Researcher: The target is a DUF2171 domain-containing protein from Hyphomicrobiales.

Target sequence: MASASQIREHMDVISSDKKTVGKVDHMEGTDKIKLTKQSSPDGQHHHFIPMSWVDHVDQHVHLNKSGADVTLHWQHGRQ

Starting nanobody, numbered sequentially: QWQLVESGGGLVQAGGSLRLSCTASGFISSLLVIGWYRQTAGNEREWVAFITANGRIYYADSVEGRFTISRDNAKNTVYLQMNSLKPEDTAVYYCAAITASSDGYGTEEYWGQGTPVTVSS

Modelled complex:
């Protein structure tokens, strides 16, 4: 059972197939994780993933989506 | 406006190889993802392989170990080397790019015209 309070800045975000897809910047409200700009393919924009994609949290945020699914479907944000 | 142009498709025997090329007609600004999709008759397009702008590479499970995607930035070209081809790889292959929208609020998709690949048994 994952909650927004478990999500902390600088945590690695790990896909279901064990790829690092980014690092946490901060929570956007209680329902979206904002990733650092360096996590974006262009290095200049934030991407957002919903809390519904989180499987569990330990030292890292572990997702229930593959790296490809995350990359193709994450929300693109303003810089 | 730039366009994506595919080439390299054709007819090949099972177990054979083909190399697809996708060339952009101009500079792709704000690229996020570029890669290959395929479509068989009566089905939806499915992704095959793609490269992110920062160099991460992904393959669909059905092609991993057999296909290799690569990029030559100097030539504005992305390649798909397809080895150990099977009849189920028969499809129209499309090059596609995802870019950041110029207004900063999303993405845009660009698609090539497609290049047919037929793998005979």

Modeller: All structures and outcomes here are computed predictions, not measurements.

Researcher: The first variant combines Y58F and D103Y. The binder's Tyr58, in CDR2, rests on the target's Lys19, Gly67 and Ala68, while Asp103 in CDR3 has no lasting contact. Is the pair expected to increase affinity?

Modeller: Yes, an increase is expected, and this becomes the current lead. Phe58 keeps the same partners, so that packing needs no hydroxyl, and Tyr103 finds no stable partner. The contacts don't explain the gain or show which change supplies it.

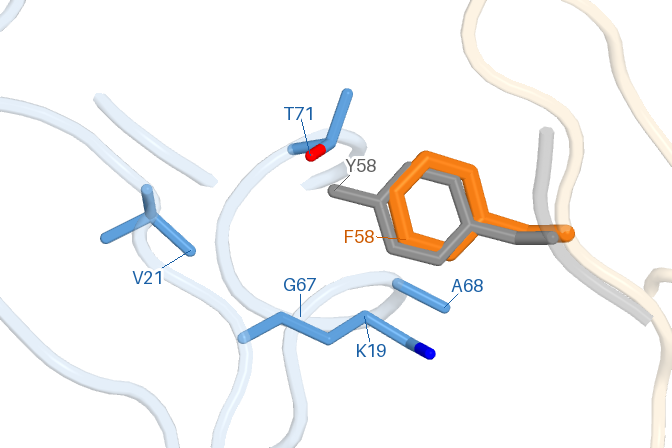
Y58F beside target Lys19, Gly67 and Ala68, with the old side chain gray, the new one orange and target residues blue. The close-ups each come from a single predicted structure, whose polar contacts are dashed; the text follows the consensus of the predictions, so the two can differ.

Researcher: Leu32 in CDR1 lies against the target's Asp42 and His76, and Thr52 in CDR2 against its Pro41. What is the expected outcome of L32Y with T52S?

Modeller: Binding is predicted to be greatly impaired, so neither is kept. The variant cannot be placed reliably on the target. Tyrosine may be too bulky here, or serine may miss threonine's methyl group, but both are guesses.

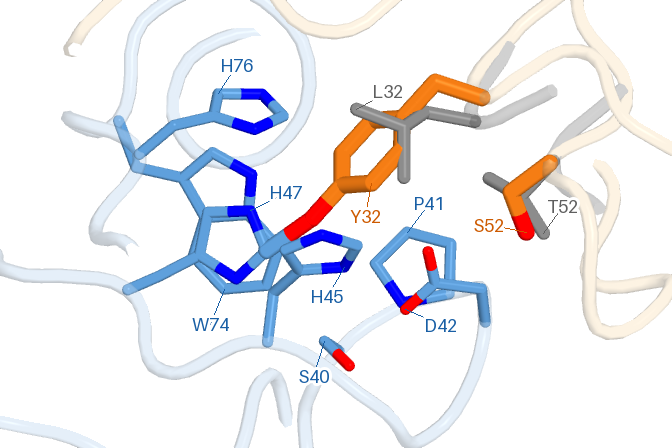
L32Y and T52S, with target Pro41, Asp42 and His76.

Researcher: In CDR3, Ala100 touches the target's His76, and Gly106 shares a backbone hydrogen bond with it. Suppose I say A100L with G106Y would impair recognition. True?

Modeller: True, recognition is predicted to suffer, and the current lead stays. Leu100 reaches target His45 as well as His76, but Tyr106 makes no lasting contact. Losing the backbone bond may outweigh the added packing.

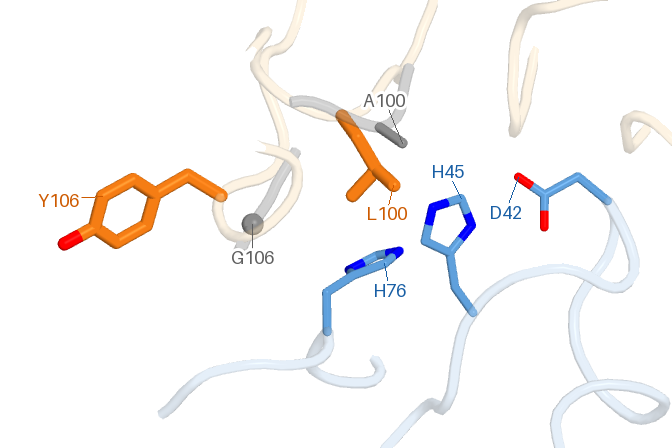
A100L and G106Y near target Asp42, His45 and His76.

Researcher: Arg56 in CDR2 hydrogen-bonds to the backbone of the target's Thr20. Does R56L reduce the binder's hold?

Modeller: Yes, the predicted hold is reduced, so arginine stays. Leu56 no longer engages the target, probably because its shorter, nonpolar side chain cannot donate a hydrogen bond.

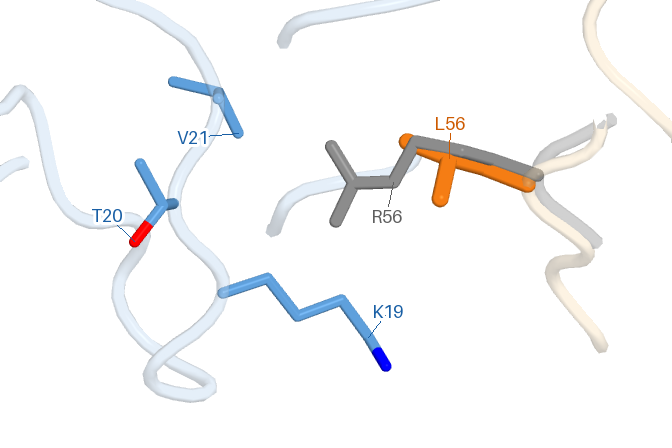
R56L beside target Lys19, Thr20 and Val21.

Researcher: Next are A100Y and E109R in CDR3, where Ala100 meets only the target's His76 and Glu109 has no regular partner. Is affinity expected to increase?

Modeller: Yes, an increase is expected, and both join the current lead. Tyr100 packs against target Asp42, His45, His47 and His76 and hydrogen-bonds to His47, while Arg109 bonds to the backbone of target Leu72. An aromatic ring with a polar tip plausibly suits this histidine cluster, though either change could carry the gain. Nearby, binder Leu32 moves from target Asp42 and His76 to Pro41, and binder Tyr105 loses its hydrogen bond to target Arg78.

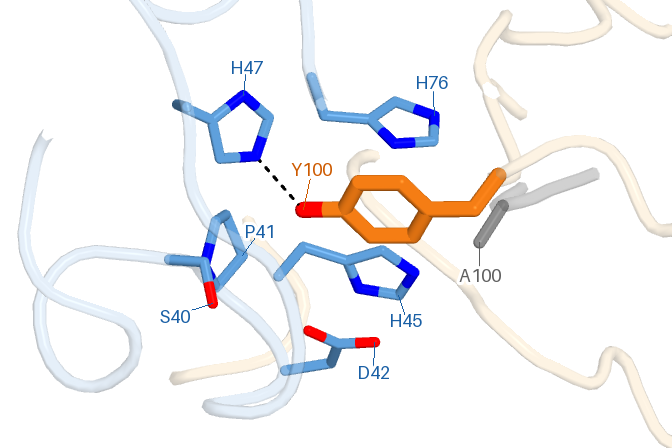
A100Y among target Asp42, His45, His47 and His76.

Researcher: Phe50 in CDR2 sits on the target's helix at Ala68, Thr71 and Leu72, and Tyr105 in CDR3 leans on target Arg78. Give the expected outcome of F50S with Y105E.

Modeller: Binding is expected to be far weaker, and both are dropped. No dependable bound arrangement emerges. Each change swaps an aromatic ring for a polar group, so lost packing is a reasonable suspect at either site.

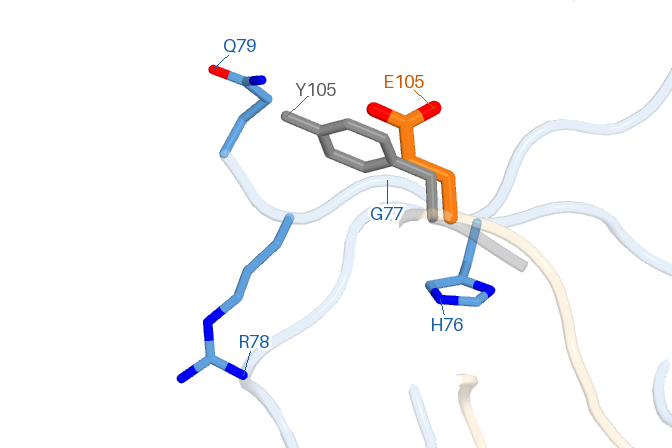
Y105E with target His76, Gly77 and Arg78.

Researcher: Val33 in CDR1 only grazes the target's Thr71 and Leu72. Is it true that V33A would impair recognition?

Modeller: True, the prediction is poorer recognition, so valine remains. Ala33 loses even that light contact. Valine's branches may fill space beside the helix or support neighbouring binder side chains.

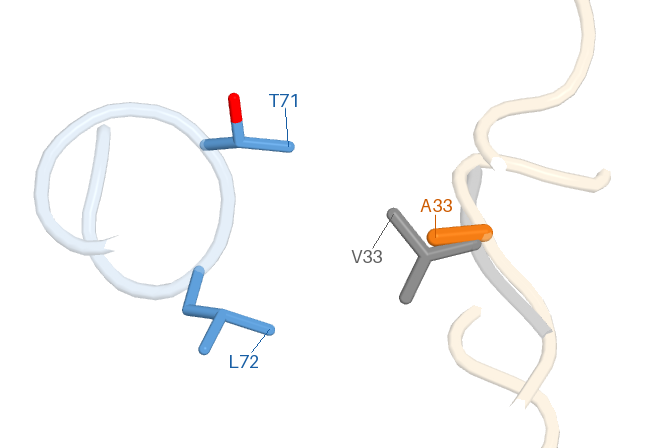
V33A near target Thr71 and Leu72.

Researcher: Binder Asn54 packs against the target's Pro41, with a hydrogen bond between their backbones, and binder Tyr105 lies on target Arg78. Does N54P with Y105W loosen the hold?

Modeller: Yes, the modelled hold is much looser, and neither is kept. Trp105 touches target His76 as well as Arg78. Pro54 still meets Pro41, but the backbone bond disappears, and binder Thr52 and Ala53 lose their packing there. Proline has no backbone NH to donate, which could explain this, although tryptophan's share is unknown.

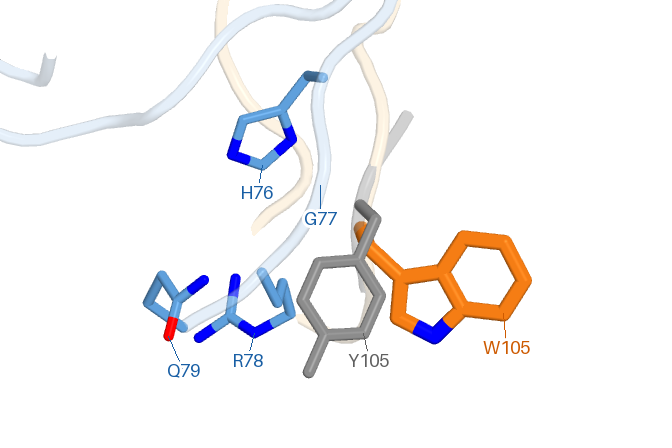
Y105W beside target His76, Gly77 and Arg78.

Researcher: Leu31 in CDR1 just brushes the target's Asp42. Is L31K expected to raise affinity?

Modeller: No, a large decrease is expected, and leucine stays. The prediction settles on no trustworthy complex, so contacts offer no explanation. Perhaps leucine helps shape CDR1 in a way lysine cannot, even with an acidic target residue nearby.

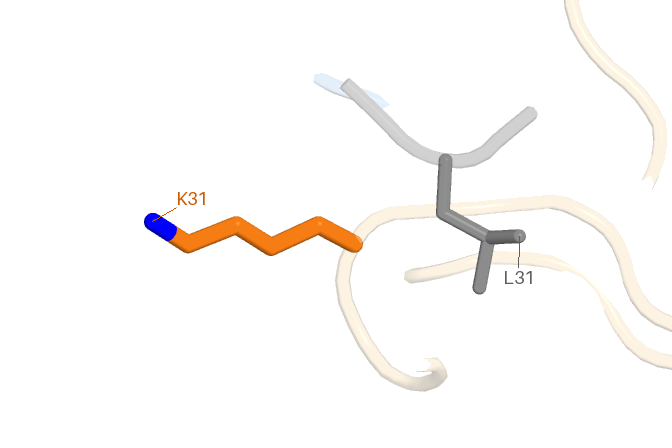
L31K, with the variant laid onto the earlier design's pose and no target residue close enough to draw.

Researcher: Ala53 in CDR2 rests on the target's Pro41, and Ile98 in CDR3 lightly touches its Leu72. How should A53S with I98P compare with the current lead?

Modeller: Predicted binding is severely impaired, so the pair is discarded. The binder shifts, leaving Ser53 grazing target Pro41 and Asp42, and Pro98 grazing His76. Binder Tyr105 picks up target Ile49 and Pro50, but binder Asn54 loses its backbone bond and Tyr100 leaves target Asp42. Either change might displace the loops.

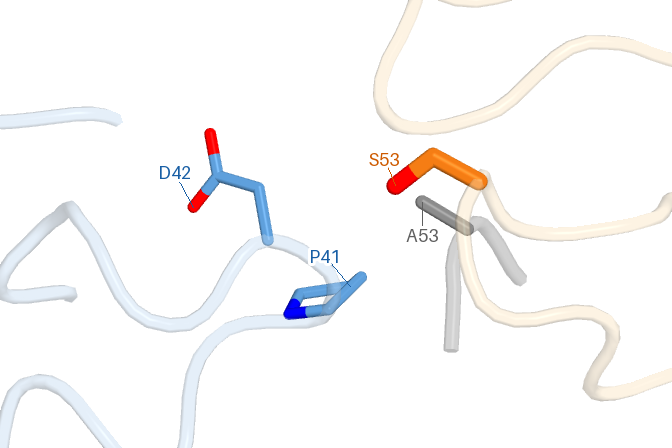
A53S beside target Pro41 and Asp42.

Researcher: Binder Phe58 covers the target's Lys19, Gly67 and Ala68. F58V would impair recognition: true or not?

Modeller: True, and the predicted loss is large, so phenylalanine stays. Val58 scarcely reaches Ala68, and binder Arg56 loses its bond to target Thr20, though binder Leu32 gains contact with target His47. Being hydrophobic seems insufficient here without the reach and flat face of a ring.

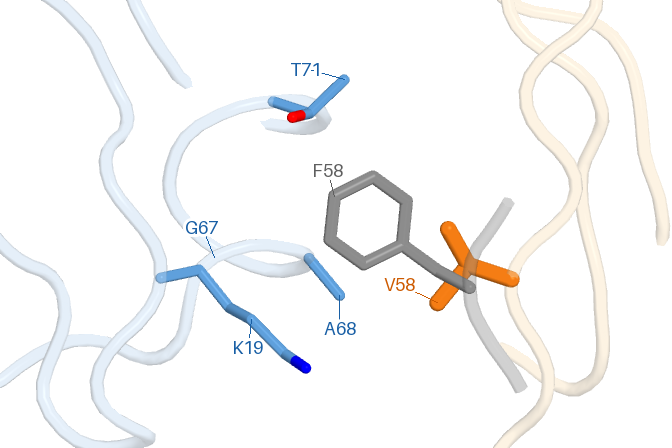
F58V with target Lys19, Gly67 and Ala68.

Researcher: Now take I98P alone, replacing the binder isoleucine that skims the target's Leu72. Does it reduce the hold?

Modeller: Yes, the computed hold drops sharply, and isoleucine is retained. Pro98 has no lasting contact, binder Leu32 slips from target Pro41 to Asp42, and CDR2's Asn54 and Arg56 lose their hydrogen bonds. Proline probably distorts the base of CDR3 and alters how the whole binder sits. It could account for the earlier loss alongside A53S, without showing that serine is harmless.

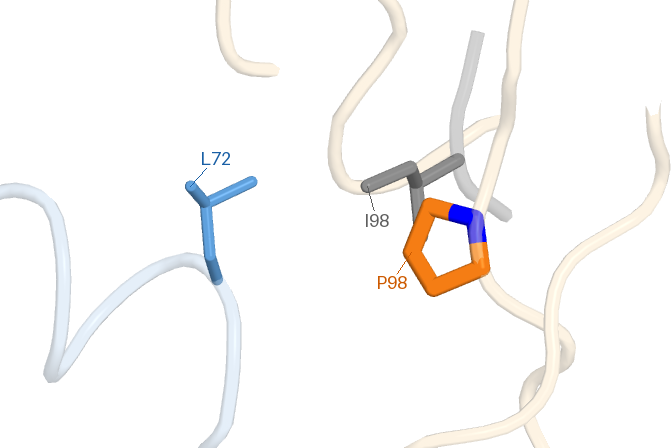
I98P near target Leu72.

Researcher: Gly106 in CDR3 hydrogen-bonds through its backbone to the target's His76. Is G106D expected to increase affinity?

Modeller: Yes, a large increase is expected, making this the current lead. Asp106 hydrogen-bonds to target Gln75. Binder Tyr105 now packs against Gln75 too, and both it and binder Ser101 bond through their backbones to target His76. Aspartate is less flexible than glycine and offers a short hydrogen-bond acceptor, so it may settle CDR3 along this target loop.

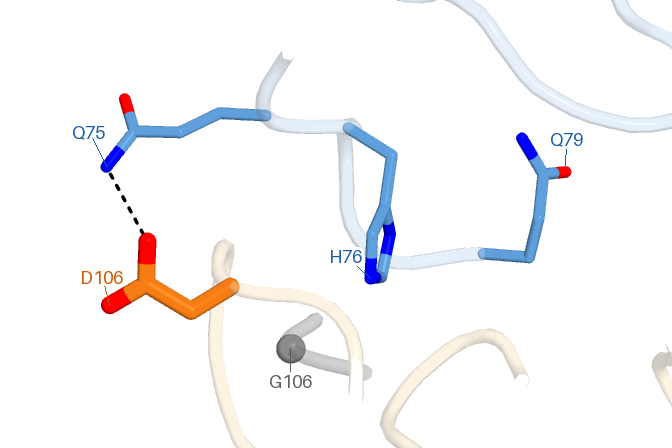
G106D beside target Gln75, His76 and Gln79.

Researcher: Binder Asn54 holds the target's Pro41, while binder Tyr100 contacts its Asp42, His45, His47 and His76. What is expected from N54R with Y100P?

Modeller: Much weaker binding is expected, so the current lead stands. Arg54 keeps the Pro41 bond and adds others to the backbones of target Gln38 and Ser40. Pro100, however, touches only His76, and binder Ser101 loses its bond there. Losing the ring and constraining CDR3 may outweigh the new bonds, but the two effects cannot be separated.

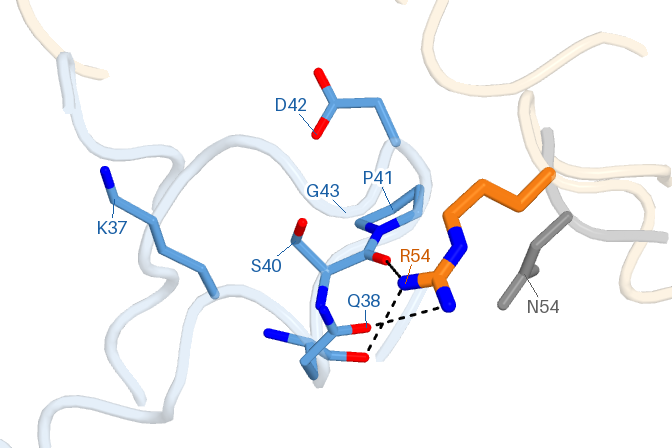
N54R with target Gln38, Ser40, Pro41 and Asp42.

Researcher: Consider F58Y with Y100R. Binder Phe58 lies on target Lys19, Gly67 and Ala68, and binder Tyr100 sits in the histidine cluster. Is it true that recognition would be impaired?

Modeller: True, heavily so in the prediction, and neither is adopted. Tyr58 keeps the same partners. Arg100 forms a salt bridge with target Asp42 and hydrogen bonds to the histidines, yet binder Ser101 and Tyr105 lose their backbone bonds to His76. Flexible arginine may support the loop less well than a ring, though the restored hydroxyl at 58 could also contribute.

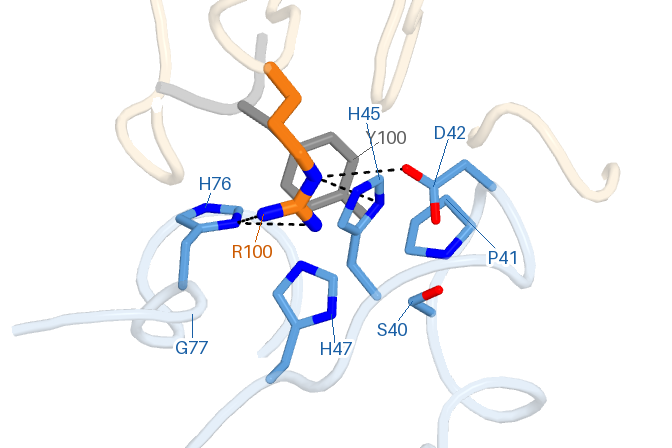
Y100R among target Asp42, His45, His47 and His76.

Researcher: With binder Tyr100 in that same cluster and Asp106 bonded to the target's Gln75, does Y100N with D106Q weaken the hold?

Modeller: Yes, the predicted hold is far weaker, and both are set aside. Asn100 hydrogen-bonds to target Asp42, His45 and His76 but misses His47, while Gln106 leaves Gln75 and merely brushes His76. Binder Ser101 and Tyr105 again lose their backbone bonds, although Gly104 gains one. Asparagine may be too small for its site, or glutamine too long for its own.

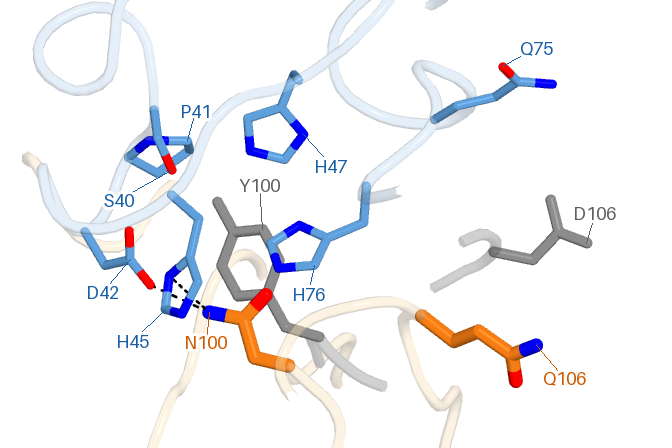
Y100N and D106Q with target Asp42, His45, Gln75 and His76.

Researcher: In the current lead, the backbone of binder Tyr103 hydrogen-bonds to the target's Arg78. Should Y103R increase affinity?

Modeller: No, essentially no change is expected, so tyrosine stays. Arg103 makes only glancing contact with Arg78. That suggests neither the ring nor that bond contributes much.

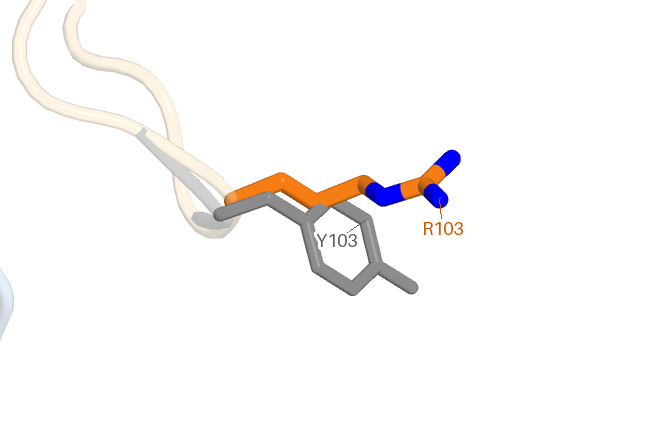
Y103R, with no target residue near enough to be drawn.

Researcher: Binder Tyr105 lies along the target's Gln75, Gly77 and Arg78 and bonds to the His76 backbone, while binder Arg109 bonds to the backbone of target Leu72. What is the expected outcome of Y105N with R109N?

Modeller: Binding is predicted to be impaired, so neither is carried forward. Asn105 keeps a backbone bond to His76 but packs only against Gly77, and Asn109 loses contact. The hydrogen bonds from binder Ser101 and Asp106 also go. Asparagine probably lacks the surface or reach needed at one or both positions.

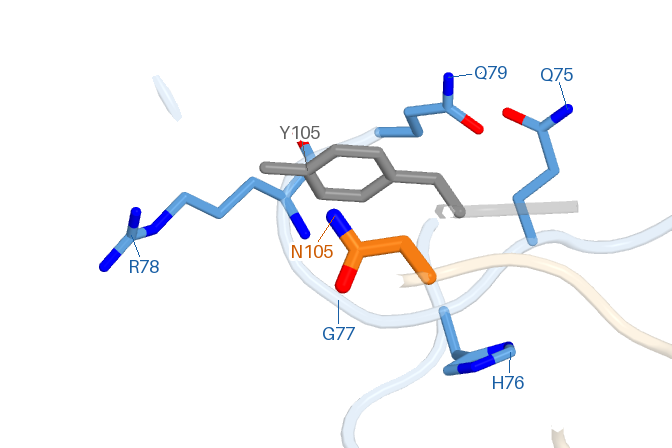
Y105N beside target Gln75, His76, Gly77 and Arg78.

Researcher: Which design is best overall?

Modeller: The one carrying Y58F, A100Y, D103Y, G106D and E109R. It is predicted to bind far better than the starting nanobody, and its interface is modelled with confidence.

Its sequence is: QWQLVESGGGLVQAGGSLRLSCTASGFISSLLVIGWYRQTAGNEREWVAFITANGRIFYADSVEGRFTISRDNAKNTVYLQMNSLKPEDTAVYYCAAITYSSYGYDTERYWGQGTPVTVSS

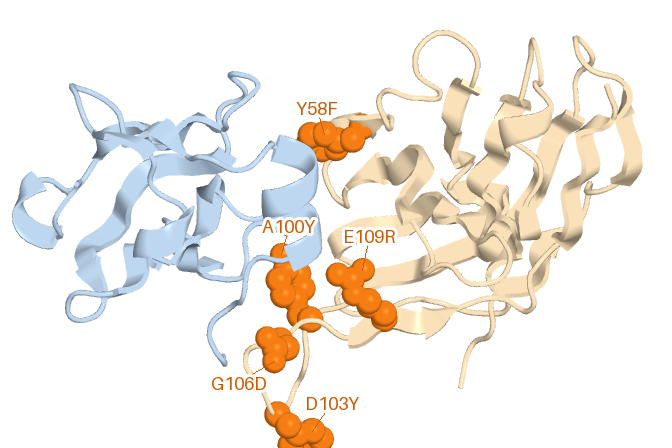
The whole final complex, with the target pale blue, the binder pale orange and side chains that differ from the start as orange spheres.

Researcher: What does this target want from a binder?

Modeller: The predictions favor a CDR3 that lies along the target's Gln75 to Arg78 loop and makes backbone bonds to His76. Aspartate at binder position 106 is the clearest single gain. They also favor tyrosine at 100 in the target's histidine cluster, tyrosine at 105 along the loop, and arginine at 109 reaching target Leu72, although that evidence comes from paired changes. Position 103 appears more tolerant.

In CDR2, they favor an aromatic ring at 58 against the start of the target's helix, and arginine at 56 to bond with target Thr20. Binder Trp47 and Phe50 also cover the helix, while binder Leu32, Thr52, Ala53 and Asn54 surround target Pro41, though none of these is changed alone.

The predictions argue against proline at 98, and possibly at 54 and 100, against replacing interface rings with small side chains, and against treating lightly contacting binder residues such as Leu31 and Val33 as spare. Extra hydrogen bonds or a salt bridge at one position do not appear to compensate when CDR3 loses its backbone bonds to the target's His76.